The target is the ribosomal silencing factor RsfS from Gammaproteobacteria.

Target sequence: MLREELKDFLADKADDMKAENIQIINVEGKSNVTDFMIVCTGTSKRHVASIAEHASEEVKKMGMDPLAMDGEEQGEWVILDMGTSMLHVMQEEQRELYQLEKLWG

Starting nanobody, numbered sequentially along the chain: QVQLVESGGGLVQAGGSLRLSCAASRSISSILLMGWYRQAPGKQRELVADIFSNGSKIYADSVKGRFTIARDNAKNTAYLQMNSLKPEDTAVYYCNALYWGRGARFLWGQGTQVTVSS

Structure prediction before any mutation:
């Protein structure tokens, strides 16, 4: 899967699980650790974890290996790292606090 | 494997100052954010301050104007300058980082006690 397609695929998989306020942030040239951040909101610890788990399973079905998934135990902010794209699934409190789209947008 | 080493806690009188340090064992350029959370007895852990790799900063409302966070990339270290300390600032302060090196992960320090006496 091409880099440009991966960001859209992650957003689509978050949408499958009813993630709220899905935003894709292009951070090329602004960050040396990834190219795109996909930020979305889950309504509970379980919902946040389920969104990230679904996206992880779907990329694996496409033959890709995530570099990491972390934060699922706490369920407040879970990250799925695919290298060129990162999915950030956050509860509303964390989403409002960190406002990644304003920091990097 | 990245490790966080915290220092700078202690006992101080109200109105006093302390400076917390958090050193990362690897290059700070592989760290999206560094900062501190704190946990007082009987309360949930709360954000105090964060500094992002692009220099952006976040402060809890309760510490704005009194606390300053900074990052020294050459030393892979973040600093929290805490001025005008109040008894309400008494807590264990935990360094926190989001590391991006080989897969993103959250890192936590062991915590350092800050006690502000009246």

Every structure and every change in binding here is computed rather than measured.

## Variant 1

Is isoleucine in place of the binder's Ser53 enhancing, neutral or detrimental to affinity?

Prediction: Enhancing. Neither side chain at this CDR2 position makes steady contact with RsfS, so the contacts do not explain the gain. This variant becomes the working design.

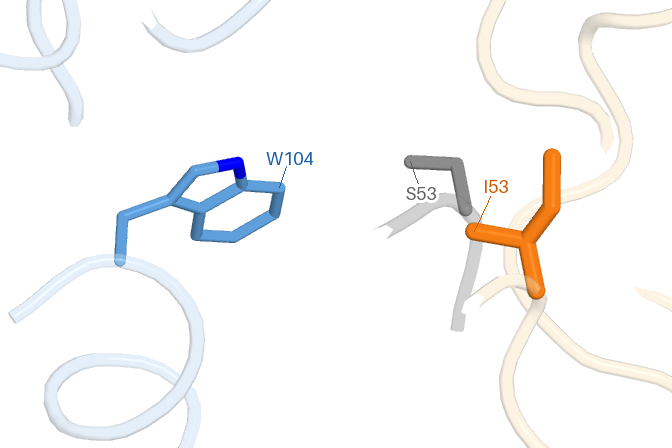
Isoleucine in place of Ser53 with target Trp104; in all close-ups the old side chain is gray, the new one orange and the target's residues blue. Each close-up shows one of several predicted models, with close polar atoms joined by dashes; some don't hold up in repeat predictions, and the text doesn't count them.

## Variant 2

Relative to the working design, is a binder with aspartate in place of Ser30 and threonines in place of Arg102 and Gly103 tighter or looser?

Prediction: Looser. In CDR3, Arg102 rests against target Leu67, which its replacement only grazes. Thr103 packs there instead, but lacks the backbone hydrogen bond from Gly103 to target Asp81. Binder Ala104 gains contact with target Met86, while position 30 in CDR1 stays unengaged. The lost bond may matter, though no edit is tested alone. All three are dropped.

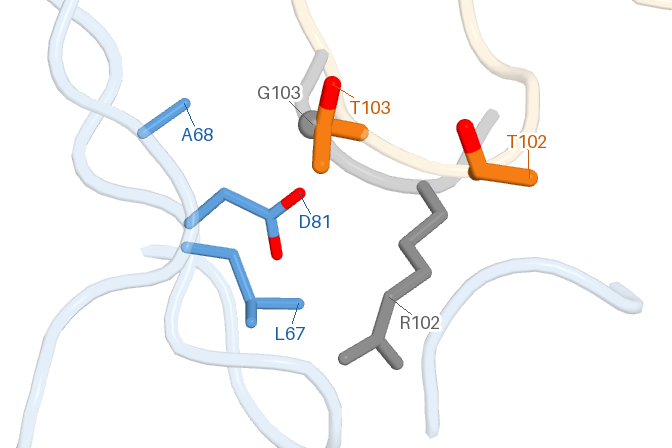
Threonines in place of Arg102 and Gly103, with target Leu67, Ala68 and Asp81.

## Variant 3

Could threonine in place of Ser30, arginine in place of Asn54 and serine in place of Gly101 cost the binder some of its grip?

Prediction: Yes, the grip loosens greatly. The model cannot place this variant reliably. Beforehand, Ser30 has no steady partner, Asn54 brushes target Leu103, and Gly101 brushes target Val33 and Asp81. Such faint contacts do not account for the loss, and the edits are discarded.

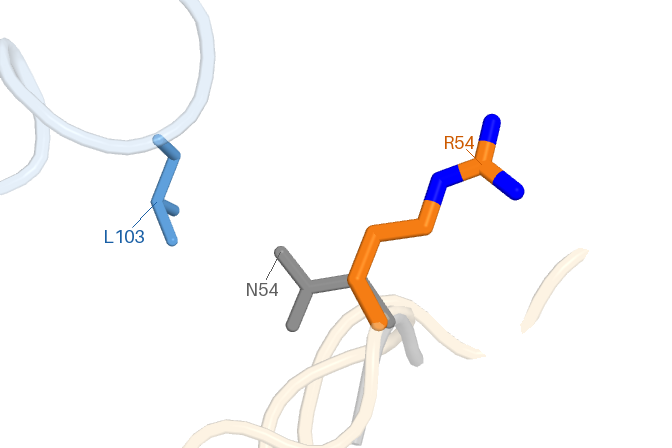
Arginine in place of Asn54, overlaid on the earlier design's pose, with target Leu103.

## Variant 4

How would you classify threonine in place of the binder's Leu33 together with glutamate in place of Phe106: enhancing, neutral or detrimental?

Prediction: Strongly detrimental. No dependable binding pose emerges. In the working design, Leu33 of CDR1 packs against target Trp77 and Tyr98. Phe106 of CDR3 lies against target Asp70, Gly71, Trp77 and Ile79, with a backbone hydrogen bond to Asp70. Both edits remove hydrophobic surface, and glutamate brings a negative charge toward Asp70, so either could be responsible. Neither is kept.

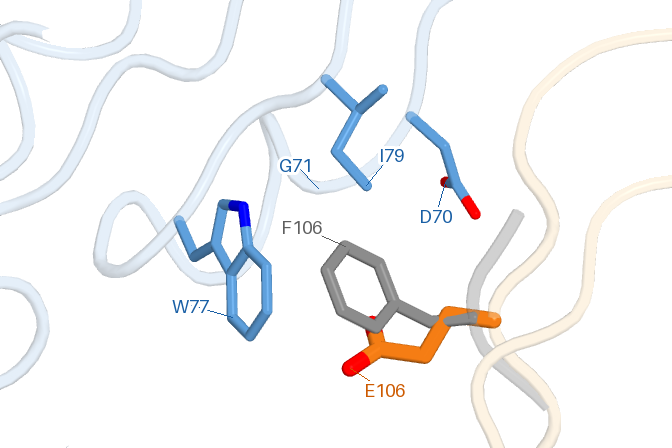
Glutamate in place of Phe106, overlaid on the earlier design's pose, with target Asp70, Gly71, Trp77 and Ile79.

## Variant 5

Does asparagine in place of Arg105 make a tighter or a looser binder than the working design?

Prediction: Far looser. Arg105 in CDR3 lies against target Asp70, whereas the variant has no reliable pose. Asparagine is short and neutral, which suggests that reach, positive charge or both matter beside this acidic residue. Arginine stays.

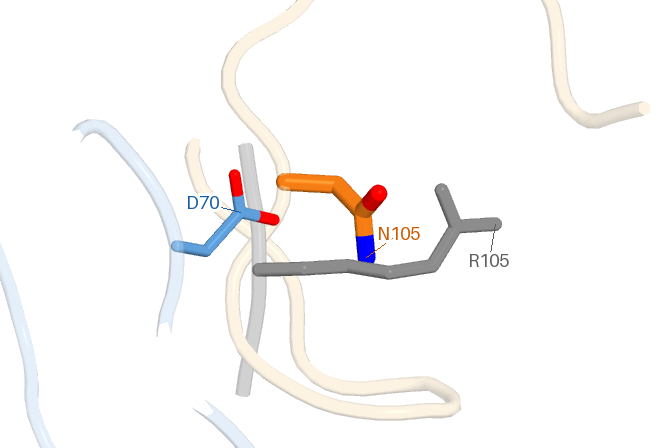
Asparagine in place of Arg105, with target Asp70.

## Variant 6

Could threonine in place of Ser30 and proline in place of Leu33 weaken the binder's hold?

Prediction: Yes, severely. The model finds no convincing complex. Ser30 has no steady contact to lose, while Leu33 sits against target Trp77 and Tyr98. That makes proline the likelier cause, although this pair cannot settle it. The working design is unchanged.

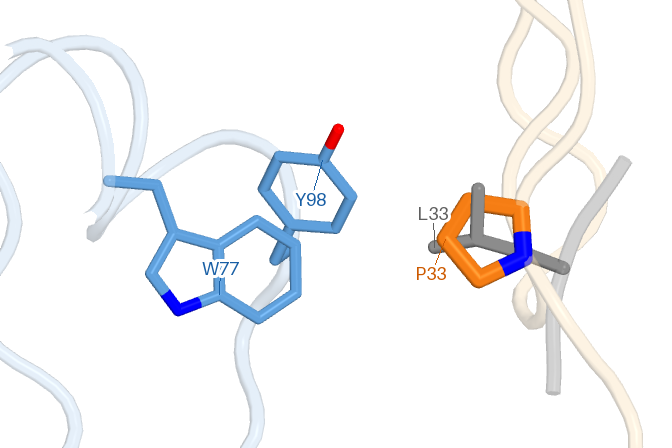
Proline in place of Leu33, with target Trp77 and Tyr98.

## Variant 7

Classify the effect of aspartate in place of the binder's Ser30 plus leucine in place of Trp100: enhancing, neutral or detrimental?

Prediction: Enhancing. Trp100 in CDR3 spreads across target Val33, Met37, Met86, His88 and Trp104; leucine keeps only Val33 and Met86. Asp30 now grazes target Val33, and binder Leu32 and Ala104 gain packing on target Leu103 and Met86, respectively. A smaller hydrophobic side chain may let the loops settle more closely, but the credit cannot be divided between the edits. Both enter the working design.

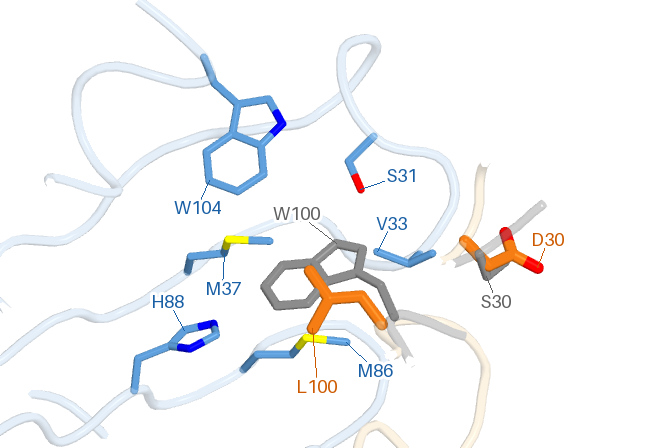
Leucine in place of Trp100 and aspartate in place of Ser30, with target residues including Val33, Met37, Met86, His88 and Trp104.

## Variant 8

With threonines in place of Leu33 and Ala104, is the binder tighter or looser than the working design?

Prediction: Much looser. No trustworthy pose is found. Ala104 in CDR3 ordinarily fits against target Asp81 and Met86 and hydrogen-bonds to Asp81 through its backbone. A branched threonine might crowd that spot, but the loss of Leu33 from target Trp77 and Tyr98 could equally explain the result. Both edits are dropped.

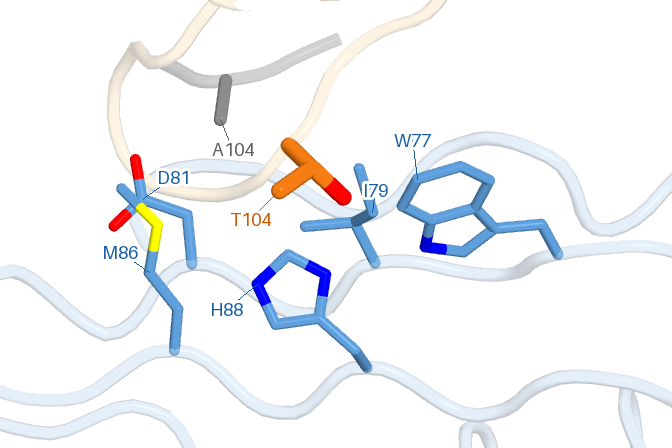
Threonine in place of Ala104, overlaid on the earlier design's pose, with target Trp77, Ile79, Asp81, Met86 and His88.

## Variant 9

Could leucine in place of Phe52 cost the binder some of its grip?

Prediction: No, the grip tightens. Leucine at this CDR2 position packs against the same helical target residues as phenylalanine, Tyr98 and Leu103. Binder Asn54 now packs on Leu103 too, while framework Leu47 loses contact with target Leu97. A more compact hydrophobic side chain plausibly seats CDR2 better. Leu52 joins the working design.

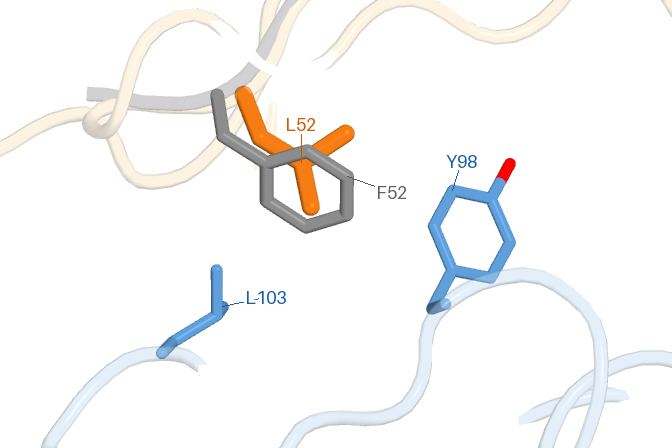
Leucine in place of Phe52, with target Tyr98 and Leu103.

## Variant 10

Taken together, are phenylalanine in place of the binder's Ile58, valine in place of Leu100 and threonine in place of Phe106 enhancing, neutral or detrimental?

Prediction: Strongly detrimental. The variant cannot be positioned with confidence. It alters three packing sites at once: Ile58 of CDR2 on target Leu97 and Tyr98, Leu100 on target Val33 and Met86, and Phe106 on the patch around target Trp77. Extra bulk at the first or lost reach at the others could be the cause. None is retained.

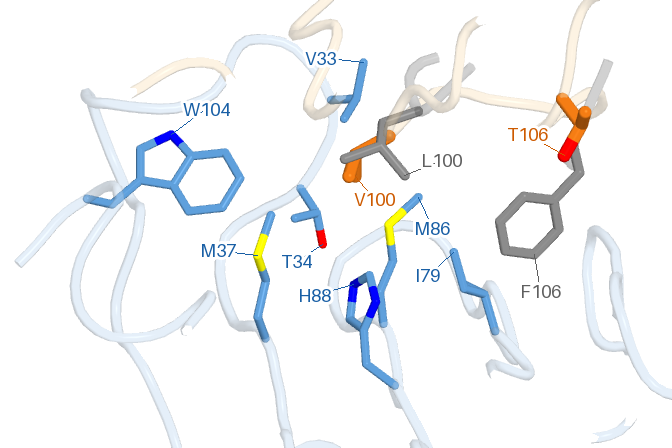
Valine in place of Leu100 and threonine in place of Phe106, with target residues including Val33, Met37, Ile79 and Met86.

## Variant 11

Relative to the working design, does lysine in place of Arg105 give a tighter or a looser binder?

Prediction: Neither; affinity is about the same. Lysine only skims target Asp70, where arginine packs, and binder Ala104 loses contact with target Met86. Set beside the asparagine result, this suggests that a long, positive side chain matters more than close packing. The working design keeps arginine.

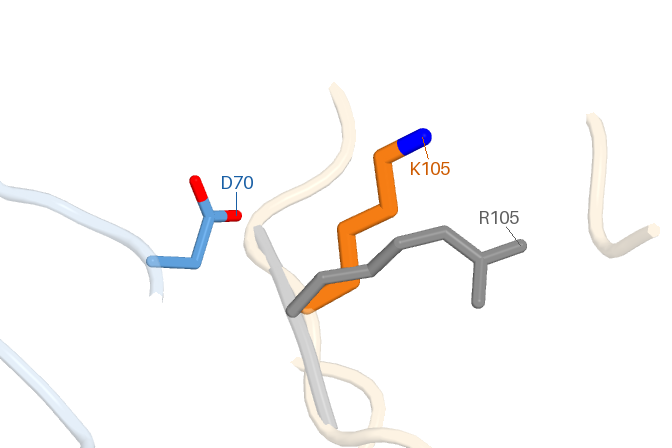
Lysine in place of Arg105, with target Asp70.

## Variant 12

Could proline in place of Leu33, on its own, loosen the binder's grip?

Prediction: Yes, greatly. Proline still packs against target Tyr98 but no longer reaches target Trp77. Leucine's value appears to lie in spanning both aromatic rings, and proline may also strain the CDR1 backbone. Leucine remains.

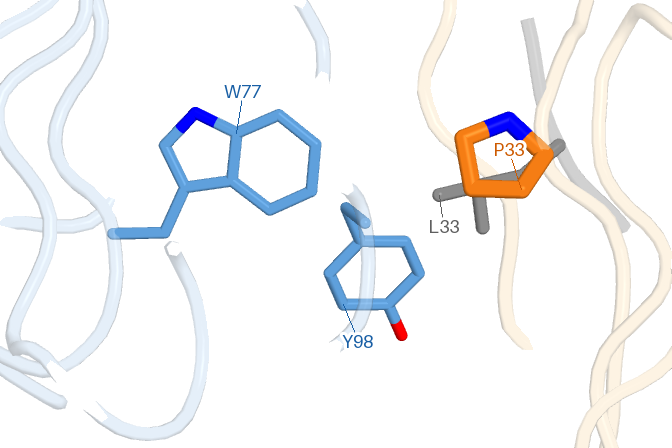
Proline in place of Leu33, with target Trp77 and Tyr98.

## Variant 13

Is proline in place of the binder's Leu33, combined with aspartate in place of Asn54, enhancing, neutral or detrimental?

Prediction: Strongly detrimental. Pro33 again meets target Tyr98 and misses Trp77. Asp54 merely brushes target Leu103, where asparagine packs, and binder Leu100 loses target Val33. Since proline alone produces a large predicted loss, this says little about aspartate. The pair is discarded.

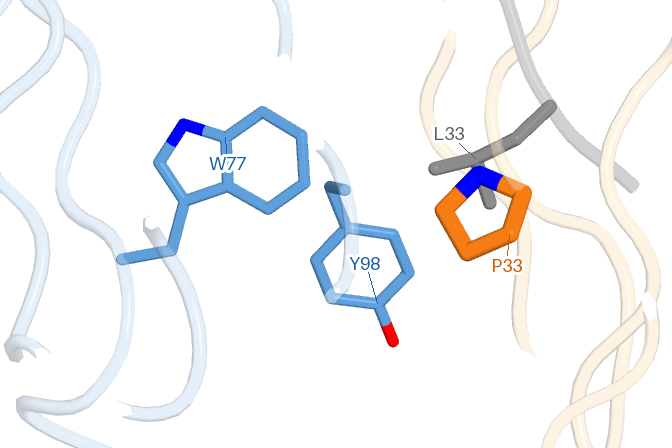
Proline in place of Leu33, with target Trp77 and Tyr98.

## Variant 14

Does glutamate in place of Leu33 make the binder tighter or looser than the working design?

Prediction: Far looser. The model offers no credible pose. Glutamate has enough length, but would put a charge where leucine packs against target Trp77 and Tyr98. Together with the proline result, this suggests a need for both reach and hydrophobicity. The edit is dropped.

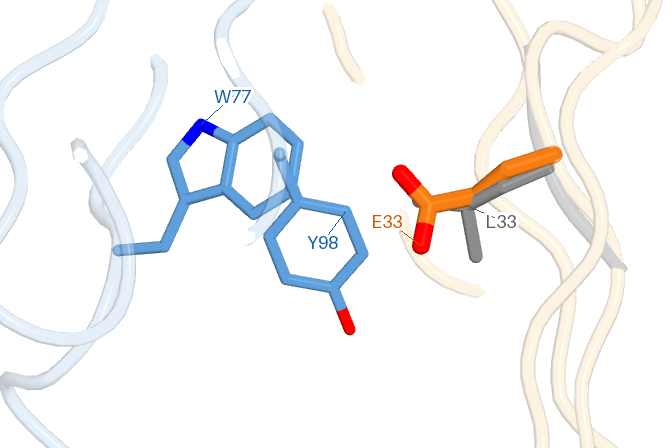
Glutamate in place of Leu33, overlaid on the earlier design's pose, with target Trp77 and Tyr98.

## Variant 15

Could phenylalanine in place of Leu52 and proline in place of Ala104 cost the binder some of its hold?

Prediction: Yes, a great deal. No reliable complex results. Phenylalanine reverses the favorable edit against target Tyr98 and Leu103, but earlier designs have well-defined poses with it, so proline is the stronger suspect. It lacks a backbone NH and restricts the loop's shape, which could disrupt the hydrogen bond from Ala104 to target Asp81. Neither edit is kept.

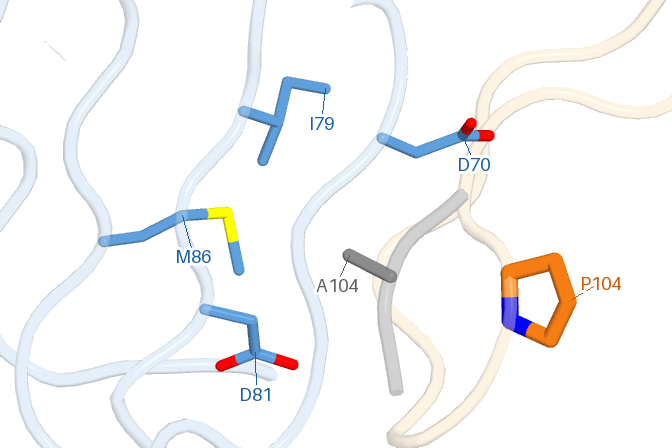
Proline in place of Ala104, overlaid on the earlier design's pose, with target Asp70, Ile79, Asp81 and Met86.

## Variant 16

Classify phenylalanine in place of the binder's Ile31 with aspartates in place of Asn54 and Tyr99: enhancing, neutral or detrimental?

Prediction: Enhancing. Positions 31 in CDR1 and 99 in CDR3 have no steady target contact before or after, and Asp54 packs on target Leu103 as asparagine does. Binder Asp30 now packs against target Val33, while binder Ala104 loses target Met86. These small shifts do not clearly explain the gain or single out an edit. All three enter the working design.

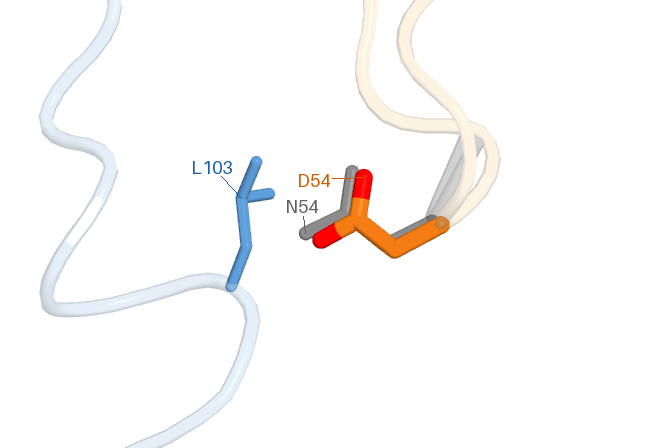
Aspartate in place of Asn54, with target Leu103.

## Variant 17

Relative to the working design, is a binder with tyrosine in place of Phe106 tighter or looser?

Prediction: Neither; affinity roughly matches. Tyrosine keeps the backbone hydrogen bond to target Asp70 and the packing on Asp70 and Gly71. It trades packing on target Trp77 and Ile79 for a hydrogen bond to the Trp77 backbone, apparently an even exchange. Phenylalanine stays.

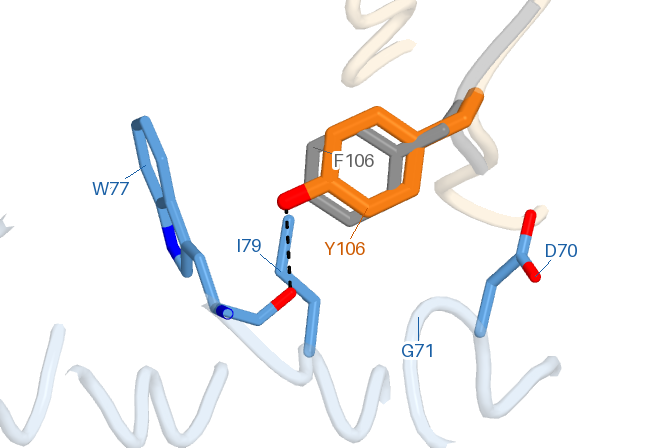
Tyrosine in place of Phe106, with target Asp70, Gly71, Trp77 and Ile79.

## The final design

Variant 16 is the best overall, with a confidently modelled interface and much stronger predicted binding than the starting nanobody. It carries forward Asp30, Phe31, Leu52, Ile53, Asp54, Asp99 and Leu100.

Final sequence: QVQLVESGGGLVQAGGSLRLSCAASRSISDFLLMGWYRQAPGKQRELVADILIDGSKIYADSVKGRFTIARDNAKNTAYLQMNSLKPEDTAVYYCNALDLGRGARFLWGQGTQVTVSS

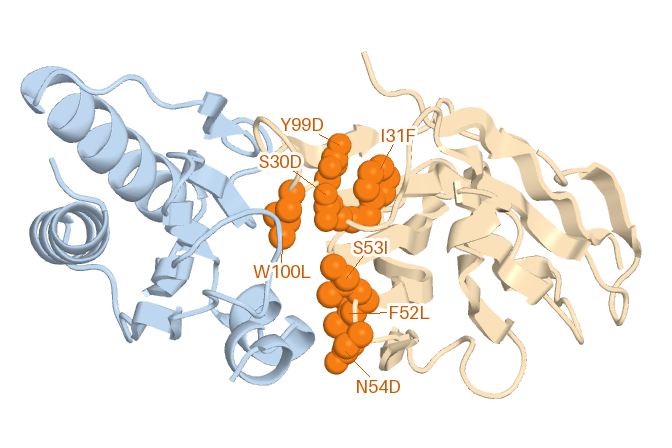
The final complex, with the target pale blue, the binder pale orange and side chains that differ from the start as orange spheres.

## What RsfS wants from a binder

The predictions favor moderately sized hydrophobic side chains against the target's aromatic and aliphatic surface. Binder Leu33 spans target Trp77 and Tyr98, and every variant replacing it fares far worse, with proline and glutamate each sufficient alone. At binder position 52, leucine is preferred to phenylalanine against target Tyr98 and Leu103. Leucine also suits binder position 100, against target Val33 and Met86, though that gain is shared with Asp30.

The modelled interface also rests on binder Leu32 against target Leu100, Leu103 and Trp104, binder Ile58 against target Leu97 and Tyr98, and binder Leu98 against target Trp77 and Ile79. Binder Asp50 hydrogen-bonds to target Tyr98. None of these positions is tested alone.

Along the target's strands, the predictions favor keeping the backbone hydrogen bonds from binder Gly103 and Ala104 to target Asp81, and from binder position 106 to target Asp70. Position 105 takes a long, positive arginine or lysine, but not asparagine. Position 106 accepts either phenylalanine or tyrosine. Threonine at 103, threonine or proline at 104, and glutamate or threonine at 106 are best avoided, with the caution that each appears only alongside other edits.